The target is a DUF211 domain-containing protein from Thermoprotei, possibly just one domain of it: MGIKKIVLDVLKMLKGPTIIDVARRLLEIDGIKSVNIKVNEIDVETLTLTITIEGTDIDFNTIKNVIEDLGGVIHSVDEVTATKE

The starting binder is an antibody Fv, numbered sequentially along each chain: VH: QVQLQESGPGLVKPSETLSLTCTVSGGSVGSRNSEWGWIRQPPGKGLEWIGSIRYRGTTSYNPSLKSRVTISVDTSKNQFSLKMNSMTAADTAVYYCARLSPILKRVRRLTPVYLFLYWGQGTLVTVSS VL: QSALTQPPSVSGAPGQRVAISCTGSSAYIGDYTSVHWYQQLPRTAPKLLIYGNNKQASGVPDRFSGSQSGTSASLVITGLQPEDEADYFCQSQDSSTGVPVFGTGTKVTVL

Backbone model:
Amino acid sequence: MGIKKIVLDVLKMLKGPTIIDVARRLLEIDGIKSVNIKVNEIDVETLTLTITIEGTDIDFNTIKNVIEDLGGVIHSVDEVTATKE
Amino acid sequence: QVQLQESGPGLVKPSETLSLTCTVSGGSVGSRNSEWGWIRQPPGKGLEWIGSIRYRGTTSYNPSLKSRVTISVDTSKNQFSLKMNSMTAADTAVYYCARLSPILKRVRRLTPVYLFLYWGQGTLVTVSS
Amino acid sequence: QSALTQPPSVSGAPGQRVAISCTGSSAYIGDYTSVHWYQQLPRTAPKLLIYGNNKQASGVPDRFSGSQSGTSASLVITGLQPEDEADYFCQSQDSSTGVPVFGTGTKVTVL
Repeated sequence: MGIKKIVLDVLKMLKGPTIIDVARRLLEIDGIKSVNIKVNEIDVETLTLTITIEGTDIDFNTIKNVIEDLGGVIHSVDEVTATKE
Repeated sequence: QVQLQESGPGLVKPSETLSLTCTVSGGSVGSRNSEWGWIRQPPGKGLEWIGSIRYRGTTSYNPSLKSRVTISVDTSKNQFSLKMNSMTAADTAVYYCARLSPILKRVRRLTPVYLFLYWGQGTLVTVSS
Repeated sequence: QSALTQPPSVSGAPGQRVAISCTGSSAYIGDYTSVHWYQQLPRTAPKLLIYGNNKQASGVPDRFSGSQSGTSASLVITGLQPEDEADYFCQSQDSSTGVPVFGTGTKVTVL
């Protein structure tokens, strides 16, 4: 059983690591096959992002820690796909 | 540029319900992570936050007003609204709508803090017989 | 009792320096919060002036500056101009609940 897809709403600091850095760092996590990041809004010092992660047996806590380390906060989990395979 | 405009009655009788609408242009009330708020200012007095709503309908209210305030969003009209029950003379004020903007502050963990970046021009609501 | 207290008024002559304090408990001013400042010209909506304790909003003249130390924040106007005559409000939030709060407001008079 495993999480195959997760979609996150993320608020990220404008300065510091880029969304490219975030994507590369998330791809280093075991089980992740693809990462898509869409910038929804640019505000005074923040970006709002939709992050779509696909893979096998995705570990949410590891993703959360990586995002927070890179200057982001998860506002919500908007979509989850889990399978028995 | 995001612009906000309040609309609603300028006069409300005591005990009646105030209904105000804020129309948003240059942006969407339904965009992700958007937060929209209402603030009031009695004549010659200070600013009081009334409440806020996120695009998903999650609300936050000033504890002193919570029992009589409802904020809602209508994404099809690109509007958000304020209802305030049981109006009294003490509720006479200029009512502003605004867009809240977060910044992230790192202490032990990232903590969002909010400022009010875009404001409507305000609408005076008088509560009188 | 207001969560954020400001002096009711301050005054200065053109060219002078004025400072406006904003004081509260550690729940409102400290490491887990930031203080923002708004200028409200007569009969207009408030306008963001300073955010994140000390950063100028877009288009704000360099003579406006902000700072925070302990449980107190300050807005300083140097080179006071007649057009600076306005009400000024600080704003923060409760560090535990995130509830926004505004200061009591300060009227700046240019003599």

The site lies mostly on the target's strands. It combines acidic residues (Asp9, Glu41, Asp78) with Leu11, Met13 and His75, and extends to a loop of Asp43, Val44 and Glu45 and a helix bearing Glu68 and Asp69. The heavy chain makes most of the contacts, chiefly through CDR-H3, while the light chain meets the target loop. All structures and outcomes here are computed, and none has been checked by experiment.

## Mutant 1: light-chain p.Lys55Thr

Lys55, in CDR-L2, lies against target Glu45 and forms a salt bridge with it. The predicted effect is neutral, so the starting design remains the incumbent, the best design so far. Threonine only grazes Glu45, which suggests that this salt bridge contributes little.

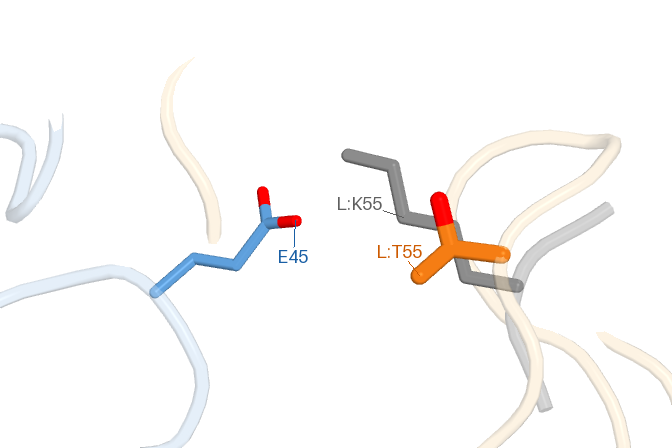
Light-chain p.Lys55Thr, with the old side chain gray, the new one orange and target Glu45 blue. Each close-up shows one of several predicted models, with close polar atoms joined by dashes; the text goes by what most predictions agree on, which may be fewer bonds.

## Mutant 2: heavy-chain p.Arg32Gln + p.Ile103Pro

Arg32 in CDR-H1 pairs with target Asp78, and Ile103 in CDR-H3 rests on target Glu45. The mutant underperforms badly in silico and is dropped. It cannot be placed reliably on the target. Lost charge or a proline-constrained loop could be responsible, but the two are not separated.

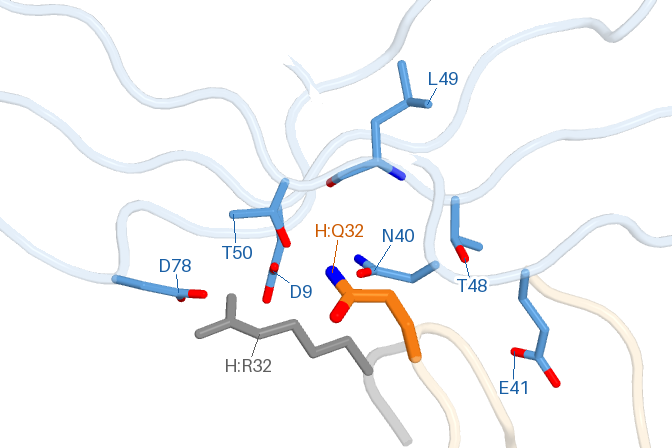
Heavy-chain p.Arg32Gln, laid onto the incumbent's pose near target Asp9, Glu41 and Asp78.

## Mutant 3: heavy-chain p.Pro112Glu

Pro112, in CDR-H3, makes only slight contact with target Leu11. The modelled interface improves greatly, and this mutant becomes the incumbent. Glu112 packs against Leu11 and hydrogen-bonds to target His75, while heavy-chain Arg106 gains a bond to the backbone of target Asp69. Glutamate probably suits this spot because its methylene groups cover the leucine while its carboxylate reaches the histidine.

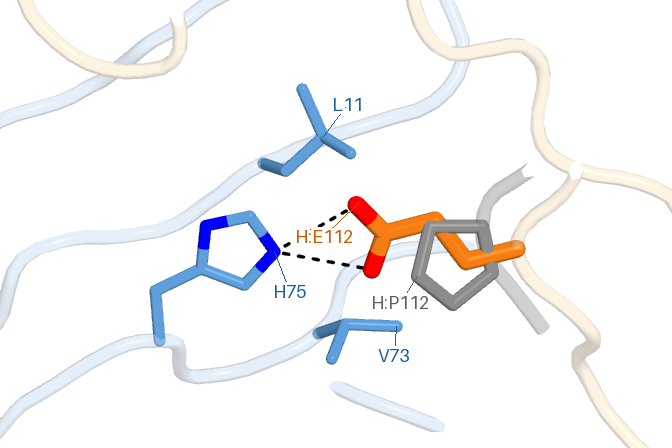
Heavy-chain p.Pro112Glu beside target Leu11, Val73 and His75.

## Mutant 4: heavy-chain p.Arg32Val + p.Asn33Ser

Arg32 now pairs with target Asp9 and Asp78, while Asn33 touches target Thr48 and hydrogen-bonds to target His75. The modelled interface holds level, and the incumbent stays. Val32 makes little contact, Ser33 bonds to target Glu41, and heavy-chain Arg56 picks up a salt bridge with Asp9, which may compensate for the missing arginine.

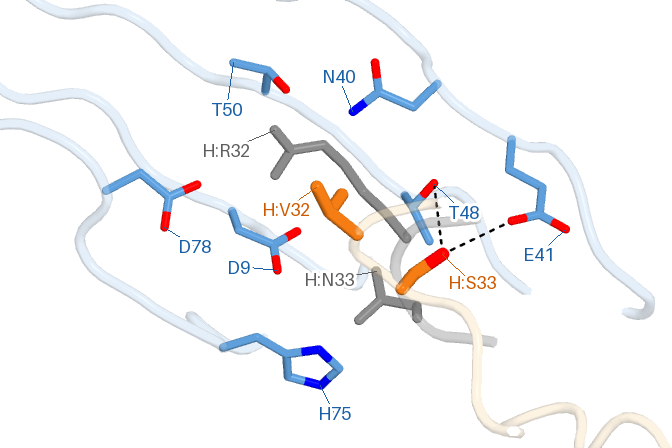
Heavy-chain p.Arg32Val + p.Asn33Ser among target Asp9, Glu41, Thr48, His75 and Asp78.

## Mutant 5: heavy-chain p.Val107Thr + p.Glu112Pro

Val107 in CDR-H3 has no stable target contact, whereas Glu112 engages target Leu11 and His75. The pair is expected to hurt and is not kept. Neither new residue holds a contact, and heavy-chain Arg106 loses its bond to target Asp69. Undoing the earlier gain at position 112 is the likeliest cause.

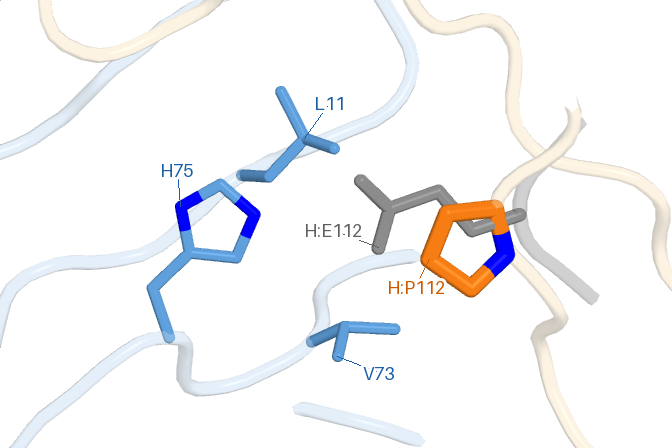
Heavy-chain p.Glu112Pro near target Leu11, Val73 and His75.

## Mutant 6: heavy-chain p.Asn33Gly

Asn33 sits against target Thr48 and bonds to target His75. The predicted effect is negative, so the incumbent stands. Glycine hardly reaches the target, and heavy-chain Leu104 and Leu117 lose their packing on target Thr46 and Val44, respectively. In this background, removing the side chain may loosen the wider fit.

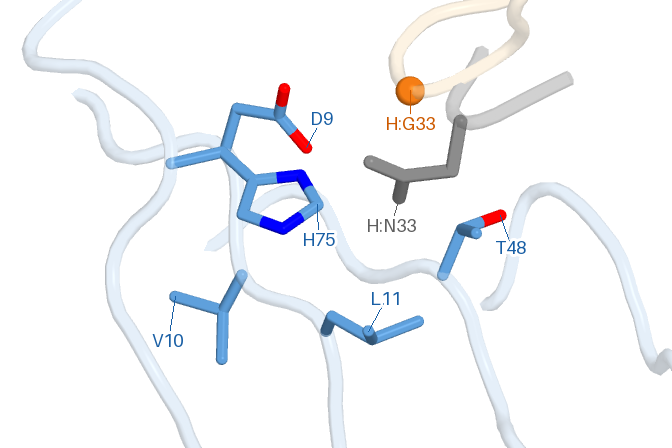
Heavy-chain p.Asn33Gly with target Asp9, Thr48 and His75.

## Mutant 7: heavy-chain p.Asn33Tyr + p.Ile103Thr

Asn33 contacts target Thr48 and His75, and Ile103 now only brushes target Glu45 and Thr46. The modelled interface deteriorates, and both replacements are discarded. Tyr33 bonds to target Asn40 and Thr103 packs against Glu45, but the light chain loses contacts with Glu45 and heavy-chain Ser31 loses its bond to target Glu41. The new contacts may come at the expense of existing ones.

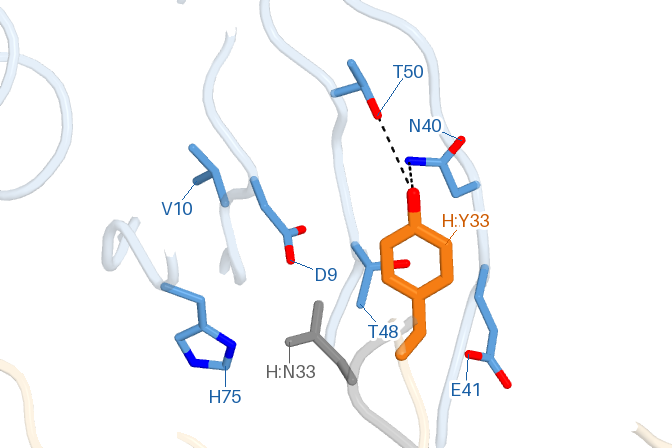
Heavy-chain p.Asn33Tyr near target Asn40, Glu41, Thr48 and His75.

## Mutant 8: heavy-chain p.Leu104Asp + p.Glu112Gln

Leu104 in CDR-H3 nestles among target Leu11, Lys12, Met13 and Thr46, and Glu112 spans target Leu11 and His75. These replacements are expected to reduce affinity sharply and are rejected. No dependable binding geometry emerges. Placing a charge on a largely nonpolar patch is a plausible cause, though Gln112 may share the blame.

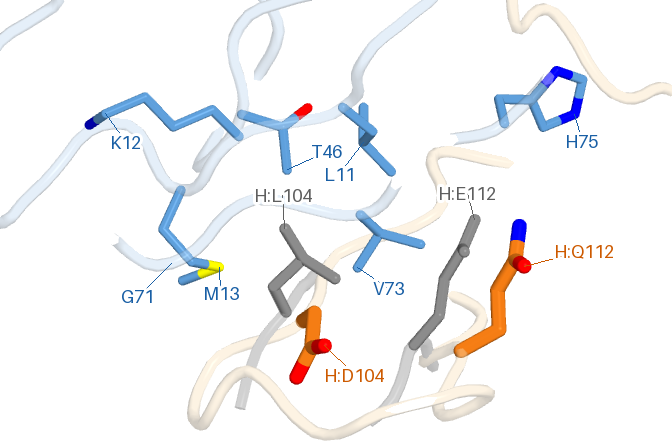
Heavy-chain p.Leu104Asp + p.Glu112Gln with target Leu11, Lys12, Met13, Thr46 and His75.

## Mutant 9: heavy-chain p.Glu112Leu + light-chain p.Tyr51Lys

Glu112 touches target Leu11 and bonds to target His75. Framework residue Tyr51 covers target Val44 and Glu45, hydrogen-bonding to the latter. In silico, the mutant underperforms by a wide margin and is set aside. Leu112 keeps only Leu11, Lys51 keeps only Val44, and heavy-chain Arg99 loses its salt bridge with target Asp43. Losing polar contacts on both chains probably outweighs the packing that survives.

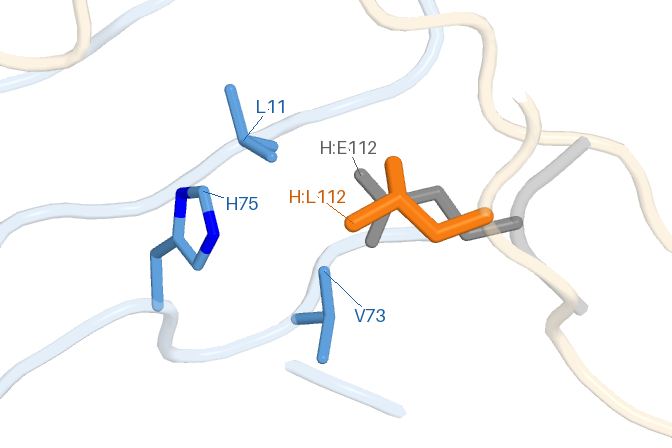
Heavy-chain p.Glu112Leu beside target Leu11, Val73 and His75.

## Mutant 10: heavy-chain p.Thr111Ile + p.Leu115Phe

Neither CDR-H3 residue touches the target consistently. The predicted effect is positive, and both replacements enter the incumbent. Phe115 reaches target Val44, Ile111 still has no stable contact, and heavy-chain Arg56 gains a salt bridge with target Asp9. The larger ring may add useful nonpolar packing, but a change in loop shape from either replacement could also explain the gain.

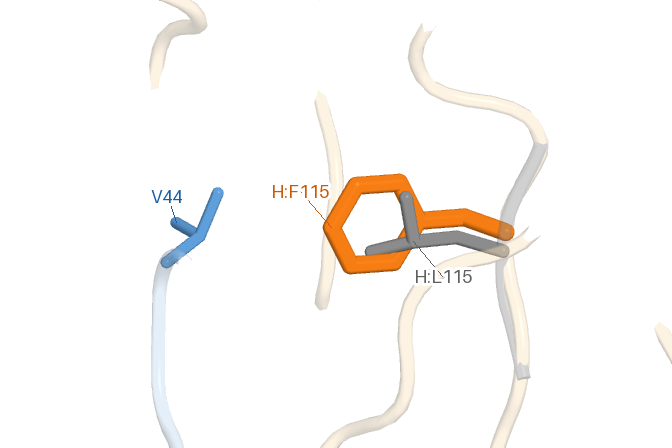
Heavy-chain p.Leu115Phe next to target Val44.

## Mutant 11: heavy-chain p.Asn33Met + light-chain p.Tyr51Met

Asn33 lies against target Thr48 and His75, and Tyr51 against target Val44 and Glu45. Predicted affinity is essentially unchanged, leaving the incumbent in place. Met33 spreads over target Leu11, Glu41, Asp43, Leu47 and Thr48, while Met51 retains Val44 but gives up Glu45. A gain and a loss may be cancelling.

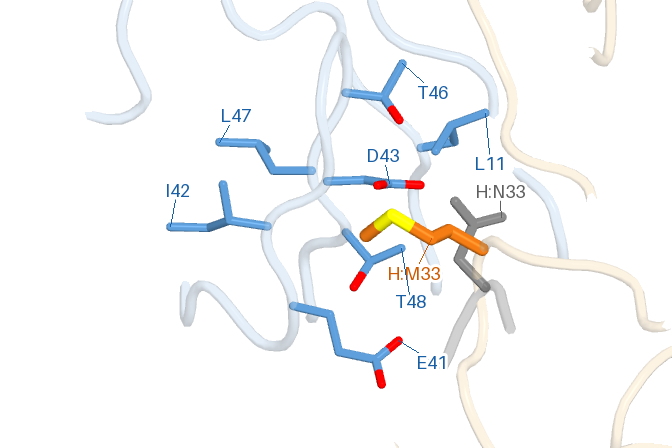
Heavy-chain p.Asn33Met among target Leu11, Glu41, Asp43, Leu47 and Thr48.

## Mutant 12: heavy-chain p.Glu35Arg + p.Glu112Val

Glu35 in CDR-H1 has no lasting target contact, while Glu112 holds target Leu11 and His75. The modelled interface deteriorates, and the incumbent is retained. Arg35 finds no partner, and Val112 touches only Leu11. Valine's side chain cannot hydrogen-bond to His75, a likely cost, although the charge reversal at position 35 may also matter.

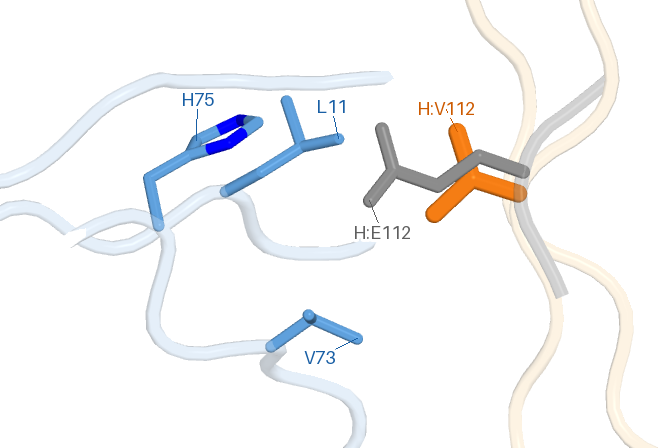
Heavy-chain p.Glu112Val with target Leu11, Val73 and His75.

## Mutant 13: heavy-chain p.Arg106Tyr + light-chain p.Tyr51Phe

Arg106 in CDR-H3 bonds to the backbone of target Glu68 and Asp69, and Tyr51 both packs against the target loop and bonds to its Glu45. Together the replacements are expected to hurt, and neither is kept. Tyr106 merely skims target Met13 and Glu68, while Phe51 preserves the packing without the bond. Lost hydrogen bonding at either position could account for the result.

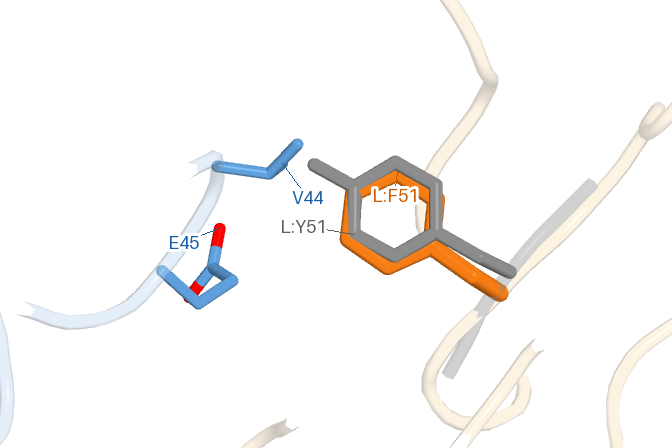
Light-chain p.Tyr51Phe beside target Val44 and Glu45.

## Mutant 14: heavy-chain p.Asn33Gly

In the current incumbent, Asn33 touches target Thr48 and His75 without a hydrogen bond. This time the predicted effect is neutral, and asparagine stays. Glycine scarcely contacts Thr48, while heavy-chain Tyr55 gains a bond to target Asp9. Asn33 may have less to lose than in mutant 6, where it still bonds to His75.

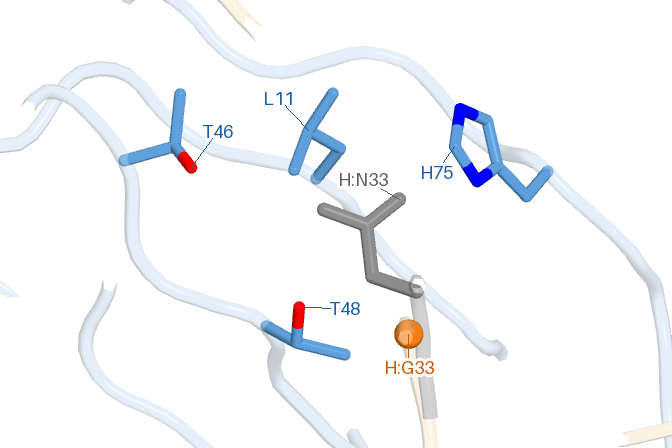
Heavy-chain p.Asn33Gly near target Leu11, Thr46, Thr48 and His75.

## Mutant 15: light-chain p.Gln56Arg

Gln56 in CDR-L2 makes no persistent contact with the target. The mutant roughly matches the incumbent in silico and is not adopted. Arginine also finds no partner, so the added charge probably sits too far from the target's acidic residues to matter.

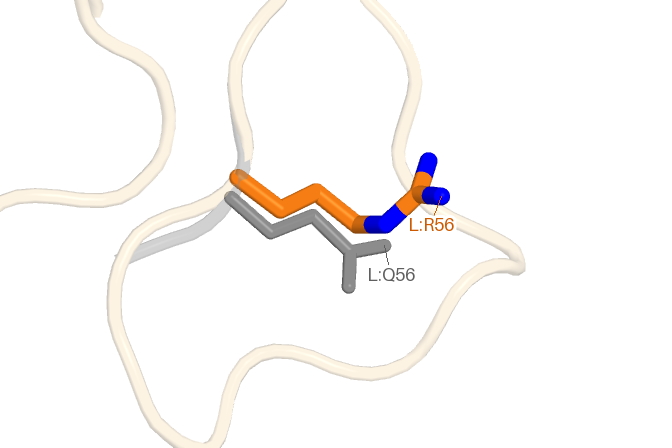
Light-chain p.Gln56Arg, with no target residue close enough to draw.

## Mutant 16: heavy-chain p.Glu35Gln + light-chain p.Ser34Tyr

Neither Glu35 in CDR-H1 nor Ser34 in CDR-L1 engages the target steadily. The pair is expected to enhance affinity and is carried forward. The new residues also lack stable contacts, but heavy-chain Arg32 gains a backbone bond to target Glu41 and packing on target Thr48. Meanwhile, salt bridges to target Asp78 and Glu41 are lost, as is the contact of heavy-chain Phe115 with target Val44. The contacts do not clearly explain the gain, which may be indirect.

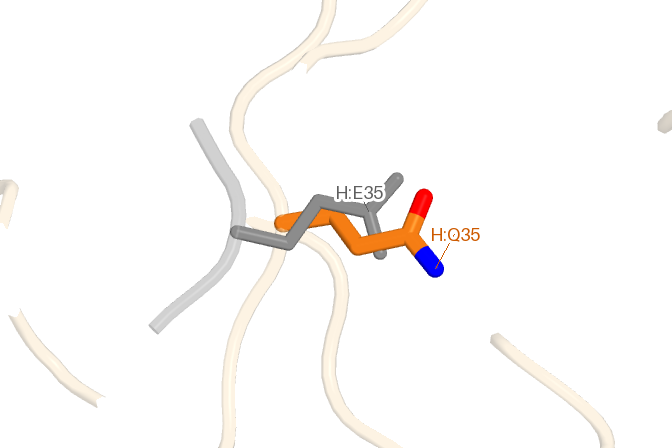
Heavy-chain p.Glu35Gln, with no target residue near enough to show.

## The final design

Mutant 16 is the best design overall and far outperforms the start in silico. It carries heavy-chain p.Glu35Gln + p.Thr111Ile + p.Pro112Glu + p.Leu115Phe and light-chain p.Ser34Tyr.

Its sequence is: VH: QVQLQESGPGLVKPSETLSLTCTVSGGSVGSRNSQWGWIRQPPGKGLEWIGSIRYRGTTSYNPSLKSRVTISVDTSKNQFSLKMNSMTAADTAVYYCARLSPILKRVRRLIEVYFFLYWGQGTLVTVSS VL: QSALTQPPSVSGAPGQRVAISCTGSSAYIGDYTYVHWYQQLPRTAPKLLIYGNNKQASGVPDRFSGSQSGTSASLVITGLQPEDEADYFCQSQDSSTGVPVFGTGTKVTVL

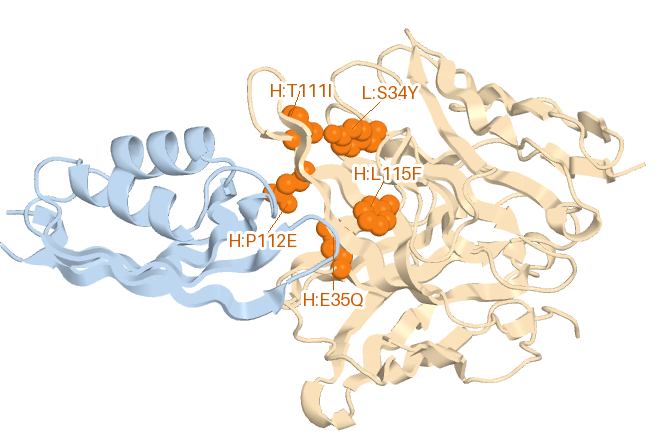
The final complex, with the target pale blue, the binder pale orange and side chains that differ from the start as orange spheres.

## What the target wants

The predictions most clearly favor glutamate at heavy-chain position 112, where it both packs on target Leu11 and bonds to target His75. Nearby, they favor nonpolar side chains: heavy-chain Pro102, Leu104 and Leu110 cover the patch around target Leu11, Met13 and Val73.

Around that patch, the preferred models use heavy-chain Arg32, Arg56 and Arg99 to meet target Asp9, Asp78 and Asp43, and heavy-chain Arg106 to bond to the target helix's backbone. Light-chain Tyr51 offers the target loop both a ring and a hydroxyl. Light-chain Lys55 appears dispensable, and tolerance at heavy-chain position 33 depends on the background. Positions without direct contacts also deserve attention, though their predicted gains here come only in pairs.

The predictions disfavor proline or purely nonpolar side chains at heavy-chain position 112. They also caution against proline at heavy-chain 103, aspartate at heavy-chain 104, tyrosine at heavy-chain 106 and lysine at light-chain 51. Apart from proline at 112, each of these warnings rests on a mutant that carries a second replacement.